The target was trans-aconitate 2-methyltransferase from Enterobacterales, possibly just one domain of it. Its binding site consisted mainly of β-strands rich in hydrophobic residues, bordered by loops.

Target sequence: MLKRAVLCQTAALFVEADIRNWQPEQALDLIFANASLQWLPDHYELFPHLVSLLNSHGVLAIQMPDNWLEPTHVLMREVAWEQNYPDRGREPLAGVHAYYDILSEAGCEVDIWRTTYYHQMPSHQAIIDWVTATGLRPWLQDLTESEQQHFLTRYHQMLEEQYPLQENGQILLAFPRLIPFIVARRTE

Starting 64-residue minibinder: LNLTKEEMEEISRQINAVLDKYYPPDPDRIVKIALVVPSEDISLVDILPYRANRDHPVDLSQFQ

Predicted starting complex, target first:
Amino acid sequence: MLKRAVLCQTAALFVEADIRNWQPEQALDLIFANASLQWLPDHYELFPHLVSLLNSHGVLAIQMPDNWLEPTHVLMREVAWEQNYPDRGREPLAGVHAYYDILSEAGCEVDIWRTTYYHQMPSHQAIIDWVTATGLRPWLQDLTESEQQHFLTRYHQMLEEQYPLQENGQILLAFPRLIPFIVARRTE
Amino acid sequence: LNLTKEEMEEISRQINAVLDKYYPPDPDRIVKIALVVPSEDISLVDILPYRANRDHPVDLSQFQ
């Protein structure tokens, strides 16, 4: 499903492209990647490629979810292991030091910071509903309907152990993203 | 990957923070921005000419 992006000052030009080998007609002043690059392999090659698409002093800004160690994502792996279902987890991010080195070596000044968002959820089922459209889909898509139901039942049980109700009956879901904003500016 | 209104507002704030820091106001300057967002099986790339005039910041929340 594609939606047209409209900025209040300019008209958007939409290009469907595989970012790994995309070559724009003109060099860019800012590349802003939102929650997209974590799905791609080979960041050691990808990030320098993106830098190469920039004008002199151009900026690459990246935000990526960094959820691999959060209980929501750990429990996906634990249920799959417990039930002998296929491992559909993506690889963890390379880490702040690796991204600093990659981008510094590509000729950039690098600034990195991290933000963690806490979501107030009314129930453990609400957590499941929220992750189903995103991180949970790969774990379910190749399972039969019966296997999916068993997965979700076990996942729910394990969430109950990891995410206690607060005094008001709500659950605080730490869903940290690697926003630290990775900002790399070409020095030349 | 679907973006909520709150996520679109946060992305707008982050884009504008980059623009504020690295592309100070200049009425003659056009900043070429690629916004890379996930889509089903591909990456969607929008190429956005942006005039570095601070009177009209980037606001993606209208995308919905």

The binder laid a helix against target Leu30 and Phe32, and paired two strands with the target's through backbone hydrogen bonds. All structures and binding effects here were model predictions, not experimental findings. Below, residues not labelled as the target's belong to the binder.

## Candidate 1

Q14M/I47V/L60W replaced helical Gln14, hydrogen-bonded to target Gln63; strand residue Ile47, against target Trp22; and loop residue Leu60, without a steady partner. These substitutions left predicted affinity about unchanged, so the starting sequence remained the working design. Met14 lost the hydrogen bond but reached target Trp113, Val47 kept its contacts, and Trp60 met target Leu7. Gains and losses may have cancelled.

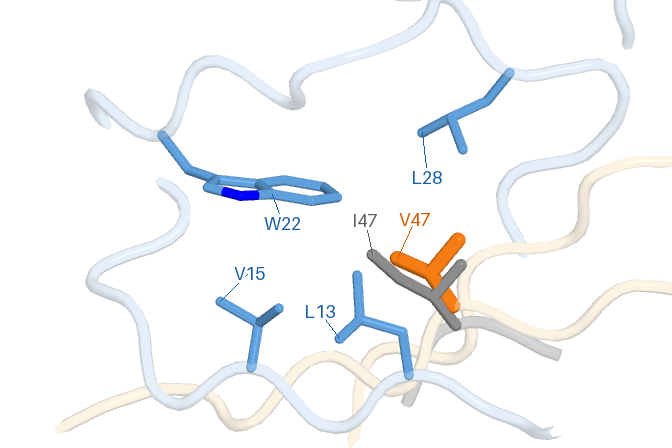
I47V beside target Leu13 and Trp22, with the old side chain gray, the new one orange and target residues blue. These views use one predicted model apiece and draw its polar contacts as dashes; the text follows the consensus of the predictions, so the two can differ.

## Candidate 2

L48W/H56E/V58L altered strand residue Leu48, against target Ala12, and two loop residues without lasting contacts. As a result, modelled affinity held. Trp48 still touched only target Ala12, suggesting that its larger ring added little.

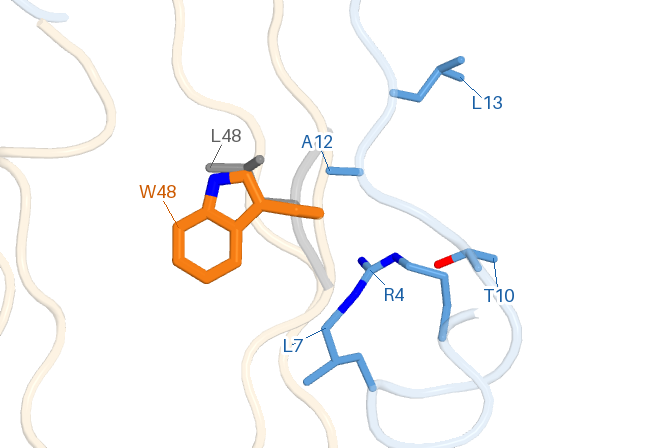
L48W near target Ala12 and Leu13.

## Candidate 3

Y23N/I33M/P38Y replaced loop residue Tyr23, hydrogen-bonded to the target's Asp29 backbone, and two strand residues: Ile33, against target Leu30, and Pro38, against target Ala35 and Ser36. Afterward, the binder was predicted to hold on about as tightly as the working design. Asn23 only grazed the target and Met33 kept its partner, while Tyr38 reached target Trp39, perhaps compensating.

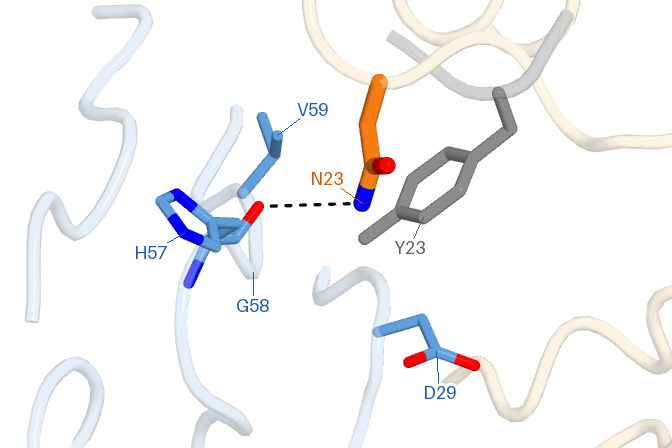
Y23N near target Asp29 and His57.

## Candidate 4

I30M/P38S/D55Y changed Pro38 again, along with Ile30, which brushed target Asp29, and Asp55, in a free loop. Computed affinity stayed about level. Ser38 lost most of proline's packing, but neighboring Ser39 met target Leu40, possibly offsetting that.

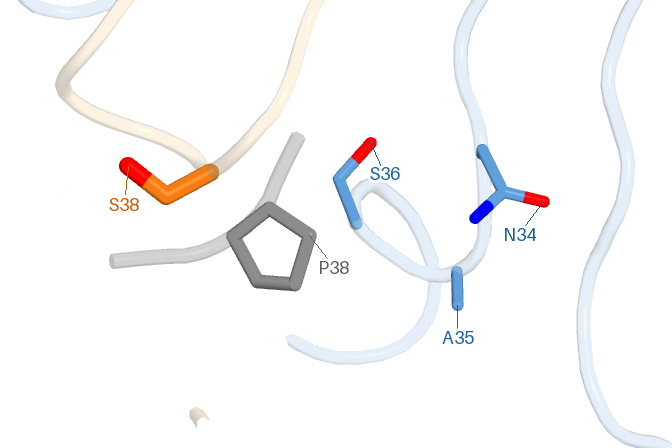
P38S beside target Ala35 and Ser36.

## Candidate 5

R29K/L60Y replaced two loop residues, neither in steady contact with the target. Predicted affinity increased greatly, and this became the working design. Neither new side chain made a lasting contact, but the binder shifted: Val31 met target Asp29, Ser39 hydrogen-bonded to target Glu16, and Ile42 reached target Trp39. The benefit seemed indirect and could not be assigned to either substitution.

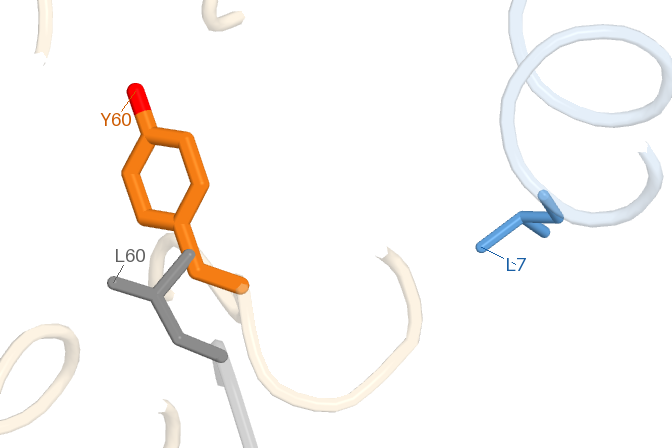
L60Y with target Leu7.

## Candidate 6

K32R/R51P changed two strand residues. Lys32 lay against target Gln26, Leu28 and Asp29, while Arg51 hydrogen-bonded to target Gln26. The modelled binder then held on far more loosely than the working design. Arg32 kept the backbone pairing and bonded to target Gln26, whereas Pro51 lost that link. The binder shifted and gave up its recent Ser39 and Ile42 contacts, which may explain the drop.

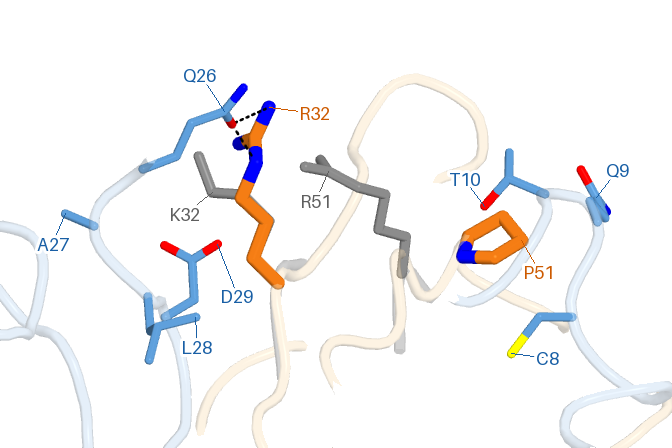
K32R/R51P with target Thr10, Gln26 and Asp29.

## Candidate 7

V18I/I42K/P49E replaced helical Val18, against target Leu30; loop residue Ile42, against target Trp39; and strand residue Pro49, which skimmed target Leu13. Together they raised predicted affinity and were carried forward. Ile18 added target Phe32 to its contacts, and Lys42 kept its partner. Glu49 paired with the target's Leu13 backbone and hydrogen-bonded to target Trp22. Unlike proline, glutamate has a backbone NH to donate, so better strand pairing plausibly helped, as could the fuller helix packing.

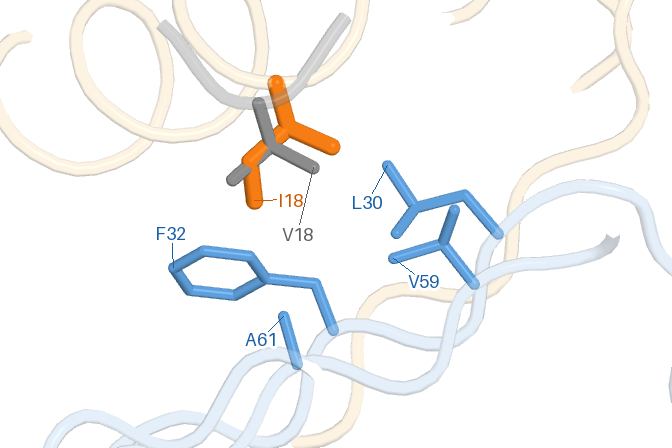
V18I beside target Leu30 and Phe32.

## Candidate 8

K42P/R51L/D59N replaced Lys42, against target Trp39; Arg51, bonded to target Gln26; and the unengaged loop residue Asp59. As a result, computed affinity decreased sharply. None of the new residues made steady contact, and the shifted helix lost some packing against target Leu30 and Phe32. The damage apparently spread beyond the substituted sites.

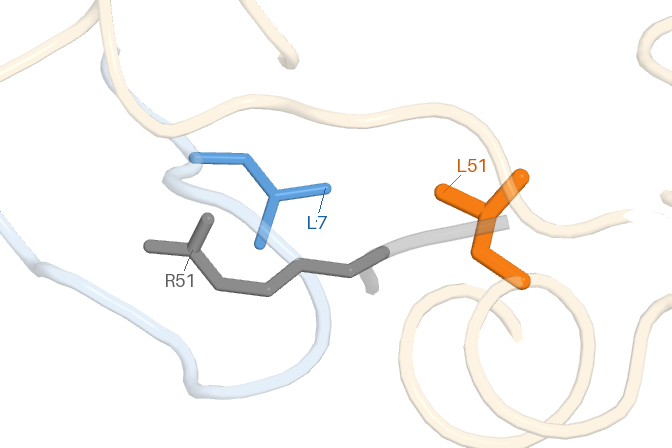
R51L with target Leu7, the old binder overlaid on the new pose.

## Candidate 9

L44K/D46Y/R51P changed loop residue Leu44, along target Glu16 to Asp18; strand residue Asp46, near the like-charged target Glu16; and Arg51, bonded to target Gln26. The expected grip was about as tight as the working design's. Lys44 lost target Asp18, Tyr46 lay against target Phe14 and Glu16, and Pro51 met target Ala11. Relieving repulsion may have balanced the losses, and proline at 51 was evidently tolerable here.

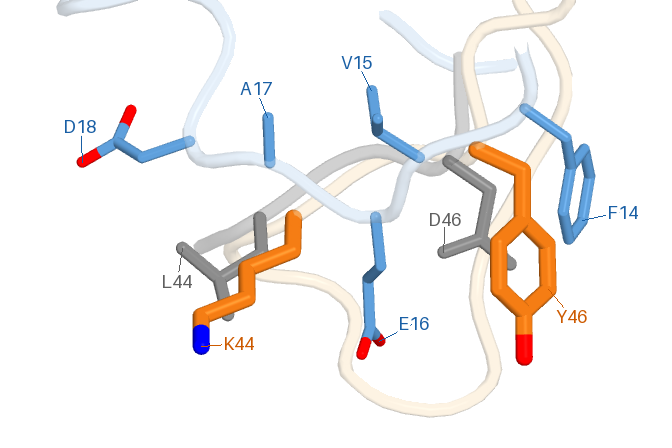
L44K/D46Y beside target Phe14, Glu16 and Ala17.

## Candidate 10

L1I/E49Q altered terminal Leu1, against target Phe14, and Glu49, bonded to target Leu13 and Trp22. The pair left predicted affinity essentially unchanged. Ile1 kept its contact. Gln49 retained its packing and backbone pairing but lost the hydrogen bond to target Trp22, suggesting that bond mattered little.

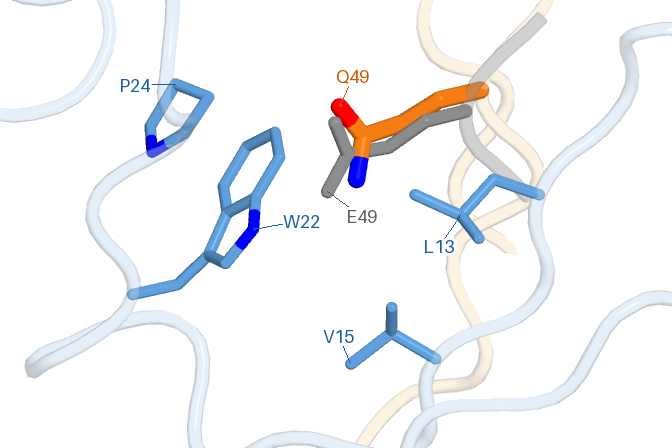
E49Q beside target Leu13 and Trp22.

## Candidate 11

I11S/P38S/K42F replaced helical Ile11, against target Asn34; Pro38, against target Ala35 and Ser36; and Lys42, against target Trp39. Modelled affinity fell steeply. Both serines formed hydrogen bonds, but Phe42 met target Val6 instead, and Ile15 lost target Leu30 as the binder shifted. The polar bonds probably could not repay the lost packing.

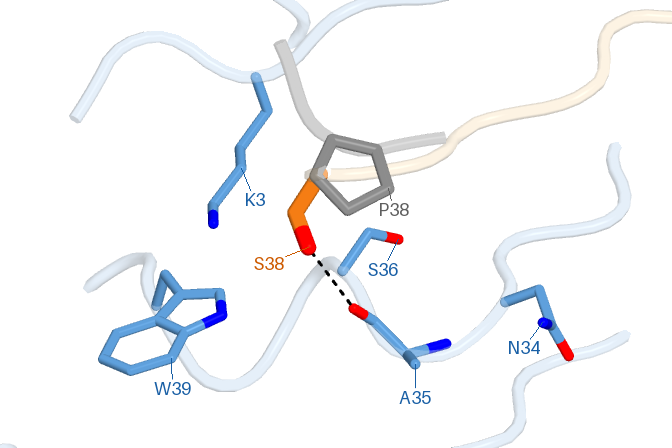
P38S near target Ala35, Ser36 and Trp39.

## Candidate 12

I11S/I33L replaced Ile11 and Ile33, which touched target Asn34 and Leu30, respectively. Afterward, the binder was predicted to hold on far more loosely than the working design. Ser11 hydrogen-bonded to target Asn34 and Leu33 still touched target Leu30, but the binder docked differently, with Leu33 pairing with the target's Val6 backbone. Shared by two large losses, I11S was the likelier cause, though it was never tested alone.

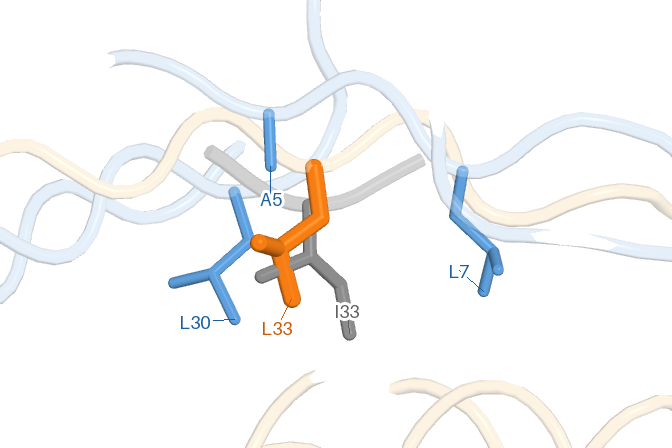
I33L with target Ala5, Leu7 and Leu30.

## Candidate 13

I15V/K32Q changed helical Ile15, against target Leu30 and Phe32, and Lys32, against target Gln26 and Leu28. This kept computed affinity about the same. Val15 retained only target Phe32, while Gln32 hydrogen-bonded to target Gln26 and preserved the strand pairing. A positive charge at 32 therefore seemed dispensable.

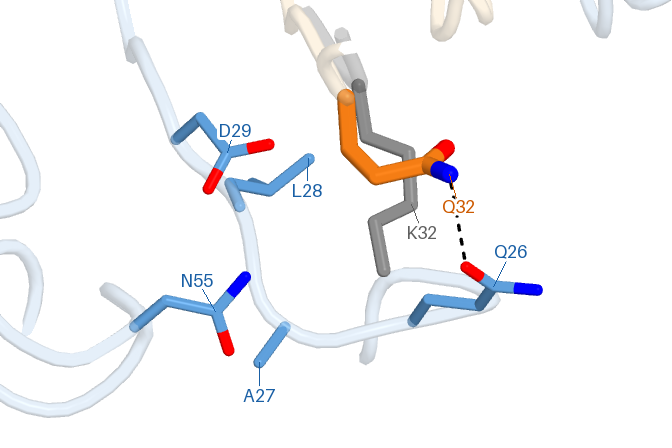
K32Q beside target Gln26, Leu28 and Asp29.

## Candidate 14

L35M/R51K/D59T replaced strand residue Leu35, lightly touching target Phe32 and Asn34; Arg51, bonded to target Gln26; and the unengaged Asp59. As a result, predicted affinity decreased. Met35 settled against target Phe32 and Lys51 kept the bond, but Ile15 and Ile18 both lost target Leu30. Methionine may have crowded the helix.

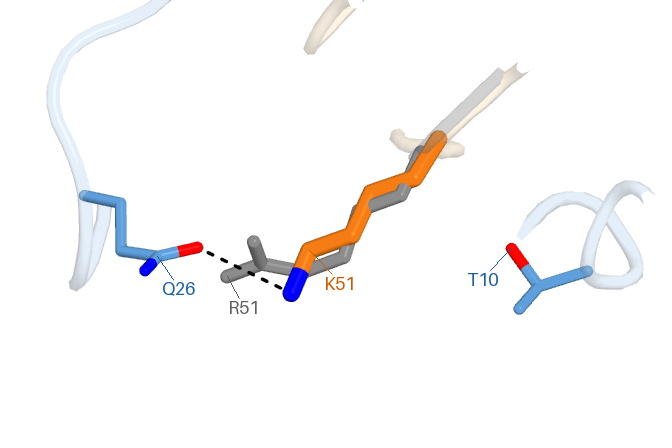
R51K with target Thr10 and Gln26.

## Candidate 15

K42G/Y50F changed Lys42, against target Trp39, and strand residue Tyr50, against target Ala12. The modelled binder held on about as tightly as the working design. Phe50 kept its contact and Gly42 scarcely reached the target, so neither the hydroxyl nor the lysine side chain appeared essential.

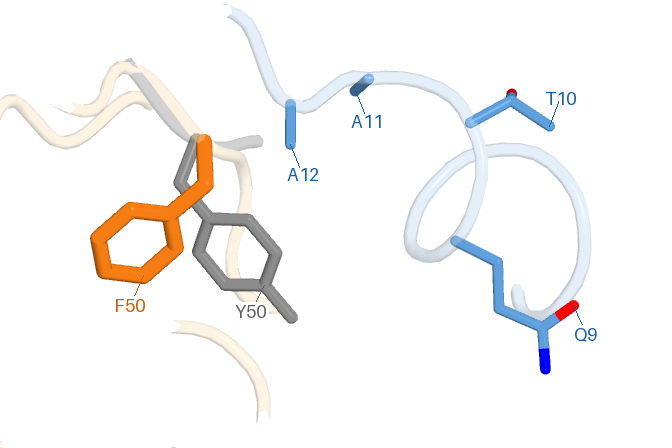
Y50F near target Ala11 and Ala12.

## What the predictions favored

The best design was candidate 7, carrying V18I/R29K/I42K/P49E/L60Y, with predicted binding far stronger than at the start.

Final sequence: LNLTKEEMEEISRQINAILDKYYPPDPDKIVKIALVVPSEDKSLVDILEYRANRDHPVDYSQFQ

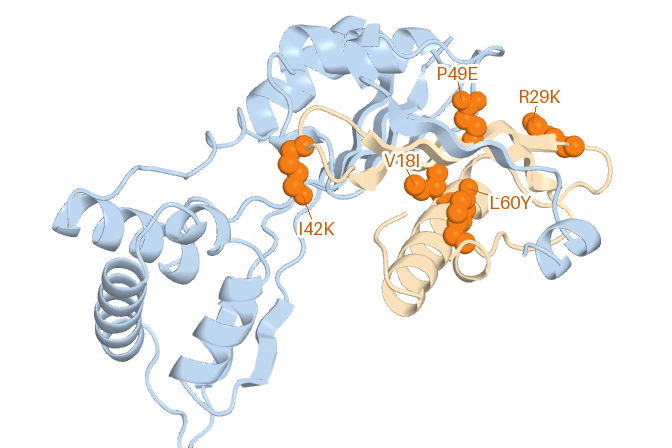
The final complex, with the target pale blue, the binder pale orange and side chains changed from the start as orange spheres.

The predictions favored branched hydrophobic side chains on the binder's helix: Ile11 against target Asn34, and Ile15 and Ile18 over target Leu30 and Phe32, with valine tolerated at 15. Backbone pairing through binder positions 32, 34, 36, 45, 47 and 49 carried the strands, and either glutamate or glutamine suited 49. Lys29 and Tyr60 were favored together despite lacking steady contacts.

Substitutions to avoid, each implicated only in combination, were chiefly serine at 11 and, less certainly, arginine at 32, methionine at 35, and proline or phenylalanine at 42. Overall, preserving helix packing and strand pairing appeared more valuable than adding side-chain hydrogen bonds.